# Fitting a Nanobody to a LexA Family Protein

A valine on one of the target's helices offers a small nonpolar knob for a binder to gather around. The target is a LexA family protein, possibly a single domain of it, and the binder is a 122-residue nanobody. Every structure and binding outcome described here was computed, and none was measured.

Target sequence: MGHHKVDYLTDIQERVLACIREHIAEDGEAPTVAEISVGVGRSVGAVHYQLRELEAKHAIALEPRRARGIRLT

Starting nanobody: QVQLVESGGGLVQAGGSLRLSCAASGRTFSINAMGWFRQAPGKERDIVAAILFSNDYIYYADSVKGRFTISRDNAKNTVYLQMNSLKPEDTAVYYCNAMTSTGDPFDYYESWGQGTQVTVSS

Folding the sequences together gives this model.
């Protein structure tokens, strides 16, 4: 078996992370929470919860008080 | 600081159509996206459709693709949900949602309407 991955992500976490990667690749900057919300089909509250989980799993870093303050690790 | 008023719900036979409307008022300049969610008894509130105001990107739940259409009127801060080919499983309270985000991942806000009942009889 090859390397499974660095972290175990849920299906929705994979979709959120993919949304972030695609937005950066296409627009050159991270999406807002509202942009992710529409992109993955979840409320902004639900997306924020998933962002905190992704940060805890070291897939992203969240920068408070910074516009578009989501960074890939 | 954003108020949402839904209308257009009701009772309809399977195969029928309804059009929901959601009018936003108050601090509407801050709205980045609007959408429709629904909640059936005993279930979680799930997304139906949403539209991003910056570029009109639209999300549809798989269960409604091809049957429902979300649209908006830029001049009125109003979104619509045209629901065609309705099925009994579409029976739910439909909620309008407005989303704001400053880009700061910790500074987001959402507003919900009161909900409008849609009942689809077989």
């Amino acid at each position: 078996m090859g390397h499974h991955k660095v972290d175990y992500l849920t299906d929705i976490q994979e979709r959120v992370l993919a949304c972030i990667r695609e937005h950066i690749a296409e627009d050159g900057e991270a999406p807002t929470v509202a942009e992710i919300s529409v992109g993955v089909g979840r409320s902004v509250g639900a997306v924020h919860y998933q962002l905190r989980e992704l940060e805890a799993k070291h897939a992203i870093a969240l920068e408070p008080r910074r516009a578009r303050g989501i960074r890939l690790t | 600081q954003v108020q949402l008023v839904e209308s257009g719900g009701g009772l309809v036979q399977a195969g029928g159509s309804l059009r929901l409307s959601c009018a936003a008022s108050g601090r509407t300049f801050s709205i980045n996206a609007m959408g429709w969610f629904r909640q059936a008894p005993g279930k979680e509130r799930d997304i139906v459709a949403a539209i991003l105001f910056s570029n009109d990107y639209i999300y549809y739940a798989d269960s409604v693709k091809g049957r429902f259409t979300i649209s908006r009127d830029n001049a009125k801060n109003t979104v619509y949900l045209q629901m065609n080919s309705l099925k009994p499983e579409d029976t739910a309270v439909y909620y309008c949602n407005a989303m704001t985000s400053t880009g700061d991942p910790f500074d987001y806000y959402e507003s919900w309407g009161q909900g409008t009942q849609v009942t689809v009889s077989s």

Residues are numbered sequentially along each chain, without an antibody numbering scheme. At the start, CDR2 surrounded that valine, Val38, while framework residues met the target's Gly41–Ser43 loop. CDR3 reached target Val44, His48 and the stretch from Leu62 to Gly69. All swaps were made in the nanobody, and each mutant was compared with the baseline, the best design up to that point.

## 1. Y59G

Tyr59 in CDR2 lay against target Val38, Val40 and Gly41. Replacing it with glycine was predicted to be strongly deleterious. Gly59 only grazed Val38, the pose shifted, and binder Ala50 and Leu52 lost their hold on that valine too. The ring probably helped seat the whole of CDR2.

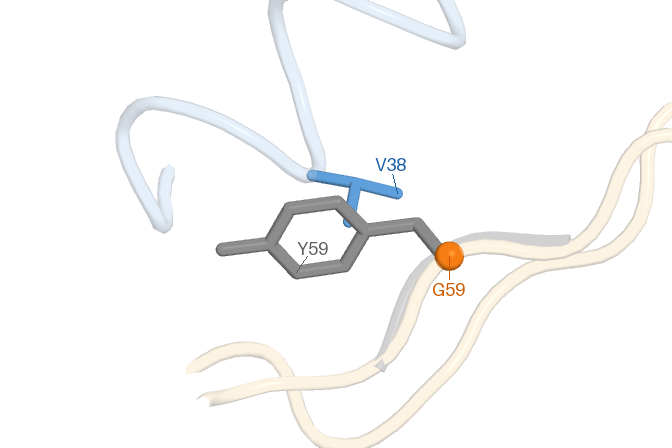
Y59G near target Val38, with the old binder overlaid on the new pose, the old side chain gray, the new residue orange and target residues blue. The close-ups each come from a single predicted structure, whose polar contacts are dashed; the discussion ignores those that don't recur across predictions.

## 2. L52M

Leu52, also in CDR2, rested on target Glu35 and Val38. With methionine there, computed binding stayed about level. Met52 kept both contacts and reached target Ala34, so a flexible nonpolar chain appeared to serve as well as leucine.

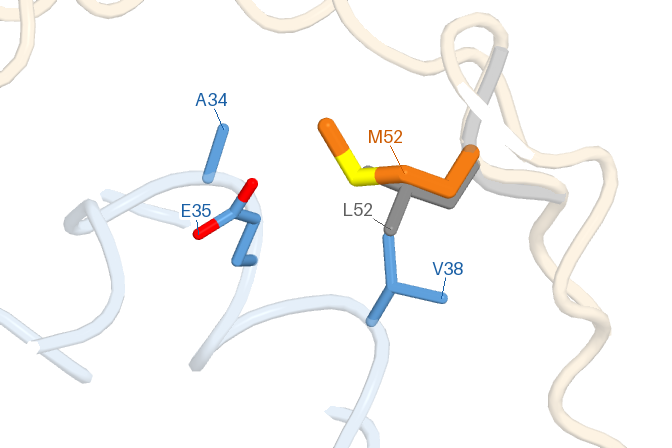
L52M beside target Ala34, Glu35 and Val38.

## 3. L52Y

The same leucine, set against target Glu35 and Val38, next became tyrosine. Predicted binding was far weaker, and the mutant could not be placed reliably on the target. A rigid ring may have been too bulky this close to the helix.

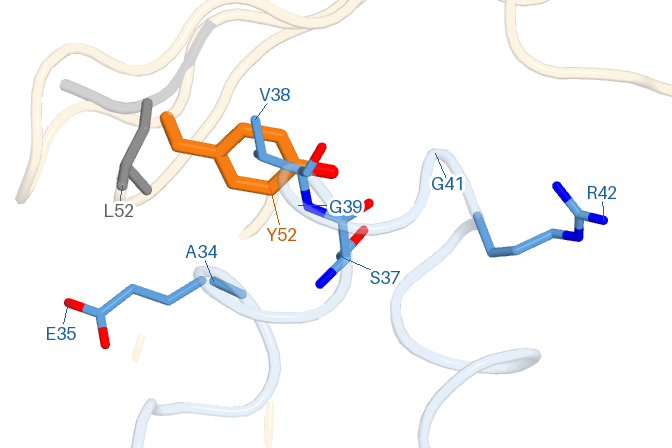
L52Y overlaid on the earlier design's pose, near target Ala34, Glu35 and Val38.

## 4. G103N

Gly103 in CDR3 formed a backbone-to-backbone hydrogen bond with target Arg68. The swap to asparagine was predicted to be neutral. Asn103 lost that bond and merely brushed target Arg66 and Ala67, while binder Phe106 gained contact with target His48. The bond seemed dispensable.

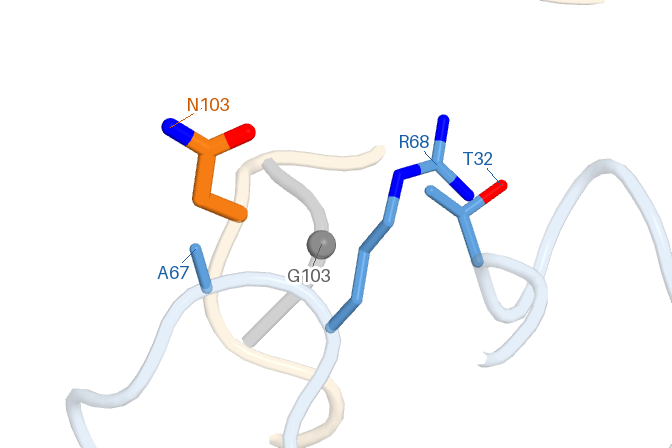
G103N with target Thr32, Ala67 and Arg68.

## 5. P105E

Glutamate replaced CDR3's Pro105, which had touched target Leu62, Glu63 and Gly69. The predicted effect was negligible. Glu105 lay along target Ala67 and Arg68 and hydrogen-bonded to the backbone of Arg68 and Gly69, apparently trading one set of contacts for another of similar worth.

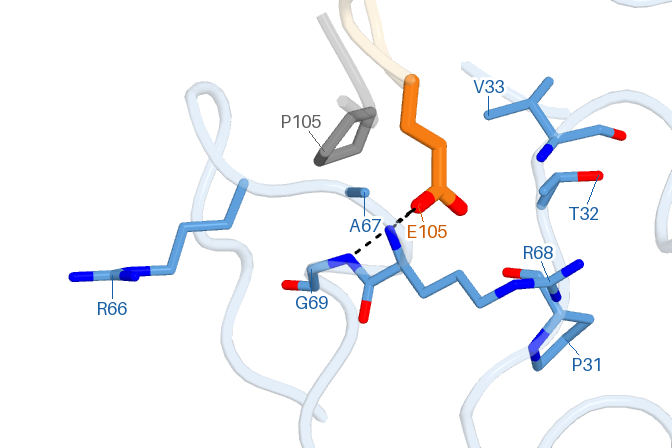
P105E near target Ala67, Arg68 and Gly69, with the old binder overlaid on the new pose.

## 6. L52N and S101H

This mutant changed Leu52, the neighbor of target Glu35 and Val38, and CDR3's Ser101, which skimmed target Thr32, Val33 and Ala34. Computed binding went down sharply. Asn52 retained only Val38, His101 met target Ala67, and binder Phe106 left target Pro64. This mutant alone could not show which swap was responsible.

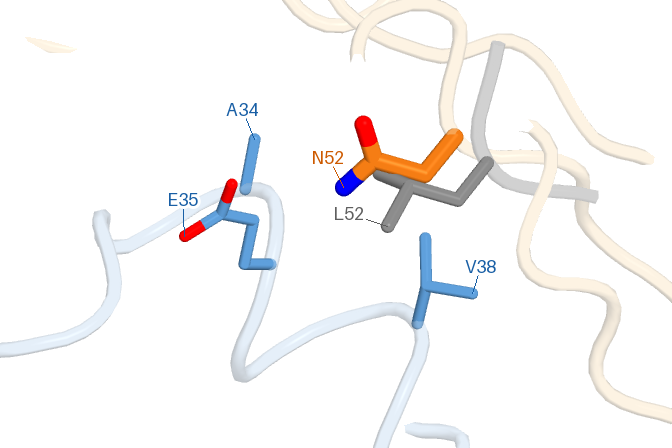
L52N, from the double mutant, beside target Ala34, Glu35 and Val38.

## 7. M99N and D104A

In CDR3, Met99 touched target Val44, while Asp104 lay against target Pro64 and Arg65 and hydrogen-bonded to the latter's backbone. Swapping both was expected to leave affinity much the same. Asn99 still reached Val44, Ala104 made no lasting contact, and binder Leu52 gained target Ala34. Neither original side chain appeared essential.

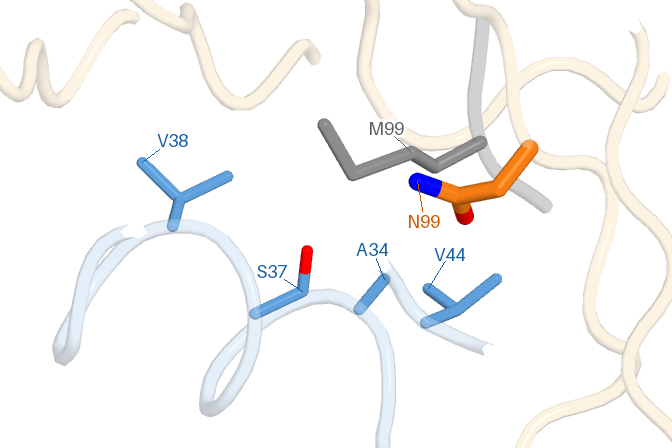
M99N, from the double mutant, among target Ala34, Ser37, Val38 and Val44.

## 8. L52N

Here asparagine alone replaced the leucine lying on target Glu35 and Val38. The predicted effect was strongly negative. Asn52 hardly reached either residue, and a new hydrogen bond from binder Ser54 to target Glu35 did not compensate. A short polar side chain probably covered the valine poorly, which could also account for mutant 6.

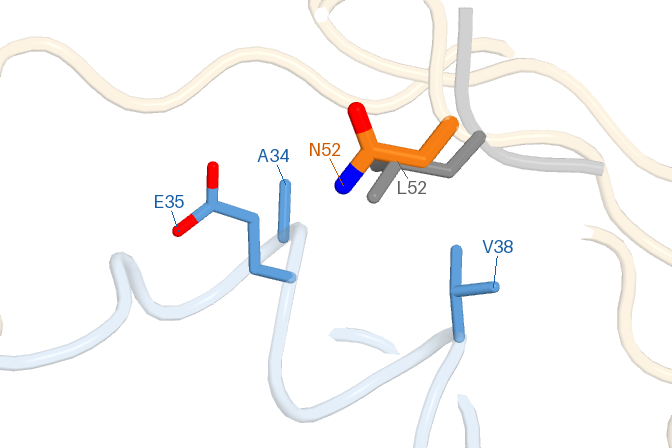
L52N with target Ala34, Glu35 and Val38.

## 9. Y59W

Tryptophan took the place of Tyr59, whose ring spanned target Val38, Val40 and Gly41. Predicted binding was essentially unchanged. Trp59 covered the same residues, suggesting that this position needed a broad face and had room for a larger one.

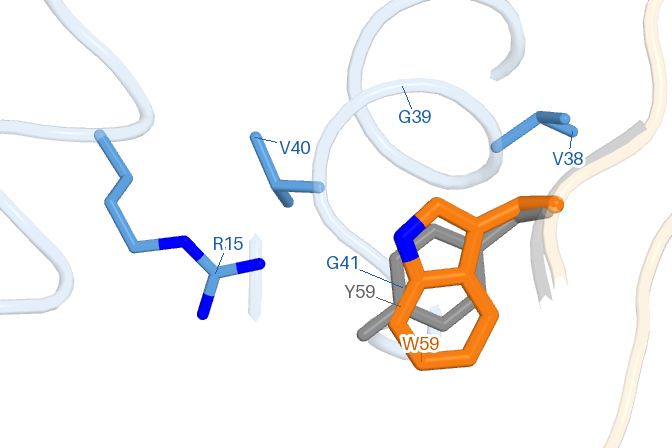
Y59W over target Val38, Val40 and Gly41.

## 10. S101V and Y109V

Two CDR3 residues became valine: Ser101, at the fringe of target Thr32, Val33 and Ala34, and Tyr109, in faint contact with target Val44. The pair was expected to reduce affinity. Val101 settled against Val33 and Ala34, binder Gly103 gained a backbone hydrogen bond with target Ala67, and Val109 had no persistent partner. These contacts did not explain the decline, and neither swap was tested alone.

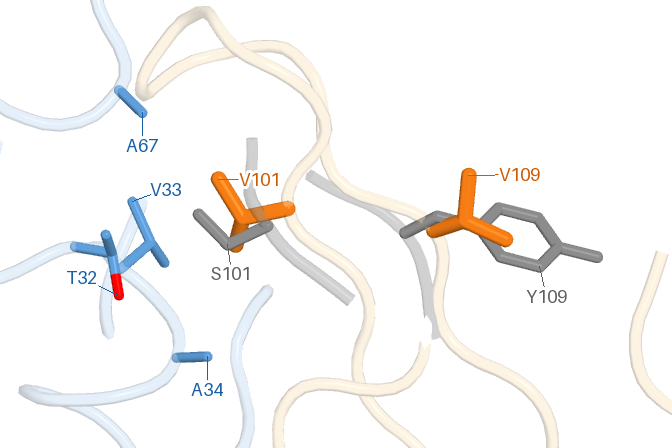
S101V and Y109V, with target Thr32, Val33, Ala34 and Ala67.

## 11. N32E

Asn32 in CDR1 only just reached target Ala34. With glutamate in its place, computed binding went up, and this mutant became the baseline. Glu32 leaned on Ala34 and hydrogen-bonded to target Thr32. The longer side chain probably bridged a gap that asparagine could not.

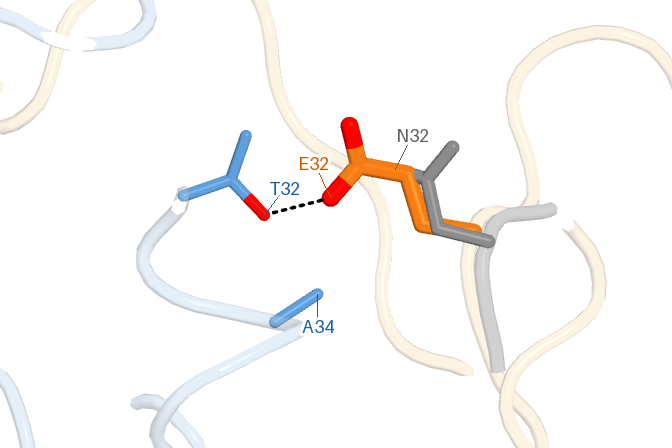
N32E beside target Thr32 and Ala34.

## 12. G103A and P105G

In the Glu32 baseline, Gly103 grazed target Arg66 and Ala67, and Pro105 touched target Gly69. Changing them to alanine and glycine was predicted to be neutral. Ala103 had no stable contact, and Gly105 lightly met target Arg66 through Arg68. This part of CDR3 again seemed tolerant.

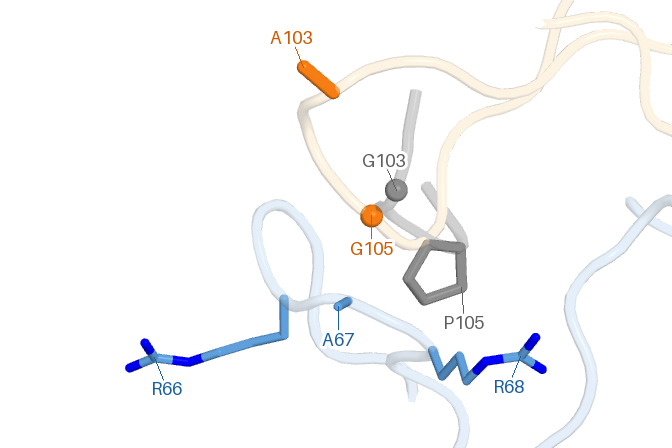
G103A and P105G near target Arg66, Ala67 and Arg68, with the old binder overlaid on the new pose.

## 13. E110D

Glu110 in CDR3 rested on target Val44 and hydrogen-bonded to the backbone of Gly45. Shortening it to aspartate was expected to enhance affinity, and the swap was kept alongside N32E.

Asp110 touched target Ser43 and Val44 and hydrogen-bonded to the backbone of both Val44 and Gly45. These two residues begin a helix, where free backbone NH groups welcome a carboxylate, and the shorter chain probably positioned that group better. Elsewhere, binder Tyr108 gained target Val33 and Ala34, while hydrogen bonds from binder Glu32 and Asp104 dropped out.

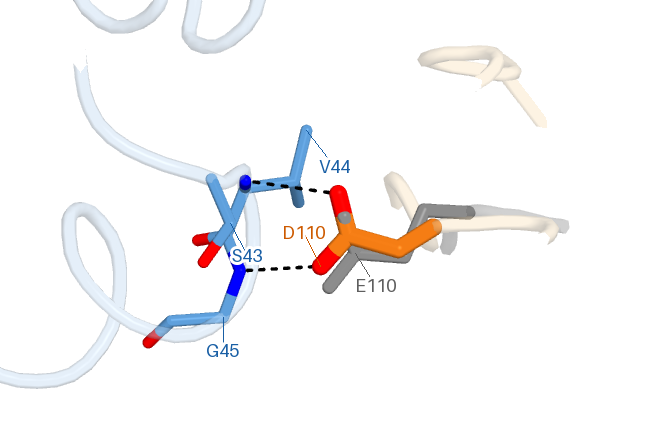
E110D at target Ser43, Val44 and Gly45.

## 14. Y57F and Y59F

Both CDR2 tyrosines touched target Val38. Tyr59 also covered Val40 and Gly41 and, in this baseline, hydrogen-bonded to target Arg15. Removing both hydroxyls left computed binding about where it was. The phenylalanines kept the packing without the Arg15 bond, implying that the rings mattered more than their hydroxyls.

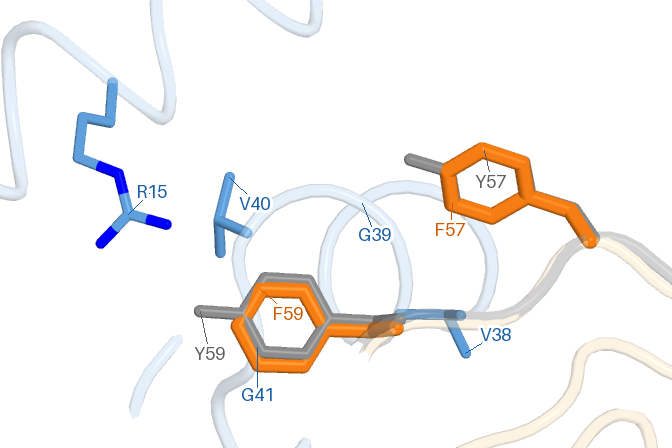
Y57F and Y59F with target Arg15, Val38, Val40 and Gly41.

## 15. T102E and P105Y

Within CDR3, Thr102 had no consistent partner, and Pro105 now sat against target Arg66 and Ala67. Together, the swaps to glutamate and tyrosine were predicted to be beneficial, and both joined the baseline.

Tyr105 lay against target Arg65, while Glu102 remained out of steady contact. Binder Asp104 gained a backbone-to-backbone hydrogen bond with target Ala67, and binder Phe106 exchanged a hydrogen bond to target His48 for packing against it. The ring, a reshaped loop or added negative charge near the target's arginines could each have helped, so neither swap could be credited alone.

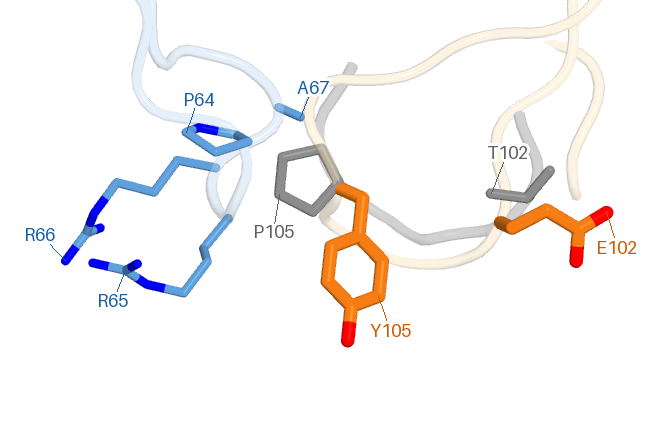
T102E and P105Y by target Pro64, Arg65, Arg66 and Ala67.

## 16. Y108D

Tyr108 in CDR3 contacted target Thr32, Val33, Ala34 and Val44, and had a backbone hydrogen bond with target His48. With aspartate there, predicted binding was weaker. Asp108 preserved the bond but otherwise touched only Val33, and binder Phe106 lost its own contact with that valine. A small charged group was probably a poor cover for this largely nonpolar patch.

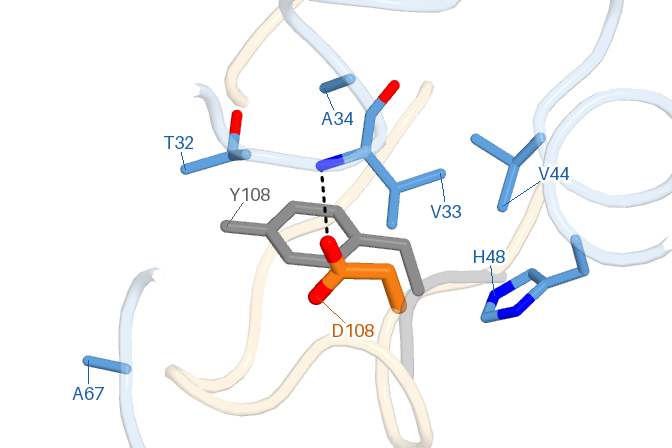
Y108D among target Thr32, Val33, Ala34, Val44 and His48.

## 17. L52W

Leu52, still against target Glu35 and Val38, was swapped for tryptophan. Computed binding fell steeply, and no trustworthy pose emerged. As with tyrosine, the likeliest cause was too much rigid bulk beside the helix.

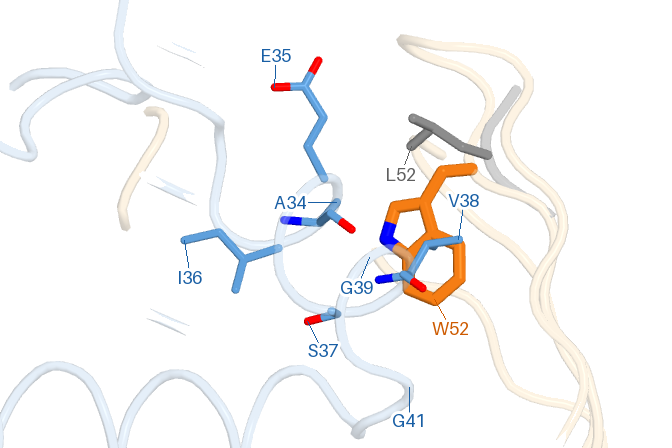
L52W overlaid on the earlier design's pose, near target Ala34, Glu35 and Val38.

## What the target wants from a binder

The best design was mutant 15, carrying N32E, T102E, P105Y and E110D. Its predicted binding was far stronger than the starting nanobody's, and its interface was modelled with confidence.

Final nanobody: QVQLVESGGGLVQAGGSLRLSCAASGRTFSIEAMGWFRQAPGKERDIVAAILFSNDYIYYADSVKGRFTISRDNAKNTVYLQMNSLKPEDTAVYYCNAMTSEGDYFDYYDSWGQGTQVTVSS

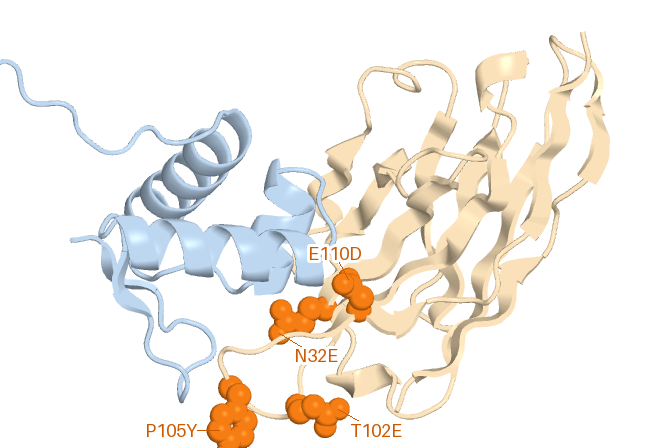
The final complex, with the target pale blue, the binder pale orange and the side chains that differ from the start shown as orange spheres.

The predictions favored a nonpolar enclosure around target Val38. Binder position 52 needed a medium-sized aliphatic chain, leucine or methionine, while position 59 accepted tyrosine, phenylalanine or tryptophan. In CDR3, Tyr108 covered target Val33, Ala34 and Val44. Binder Phe106 nestled among target Val33, His48, Leu51, Leu62, Pro64 and Ile70, although it was never varied.

Among polar contacts, the predictions favored aspartate at binder position 110, against the backbone of target Val44 and Gly45, and glutamate at position 32, whose hydrogen bond to target Thr32 was present again in the final model. Binder positions 103 to 105 tolerated varied side chains, and Tyr105 was favored in combination with Glu102.

The swaps to avoid, by the same predictions, were large rings or asparagine at 52, glycine at 59, aspartate at 108, and the paired valines at 101 and 109.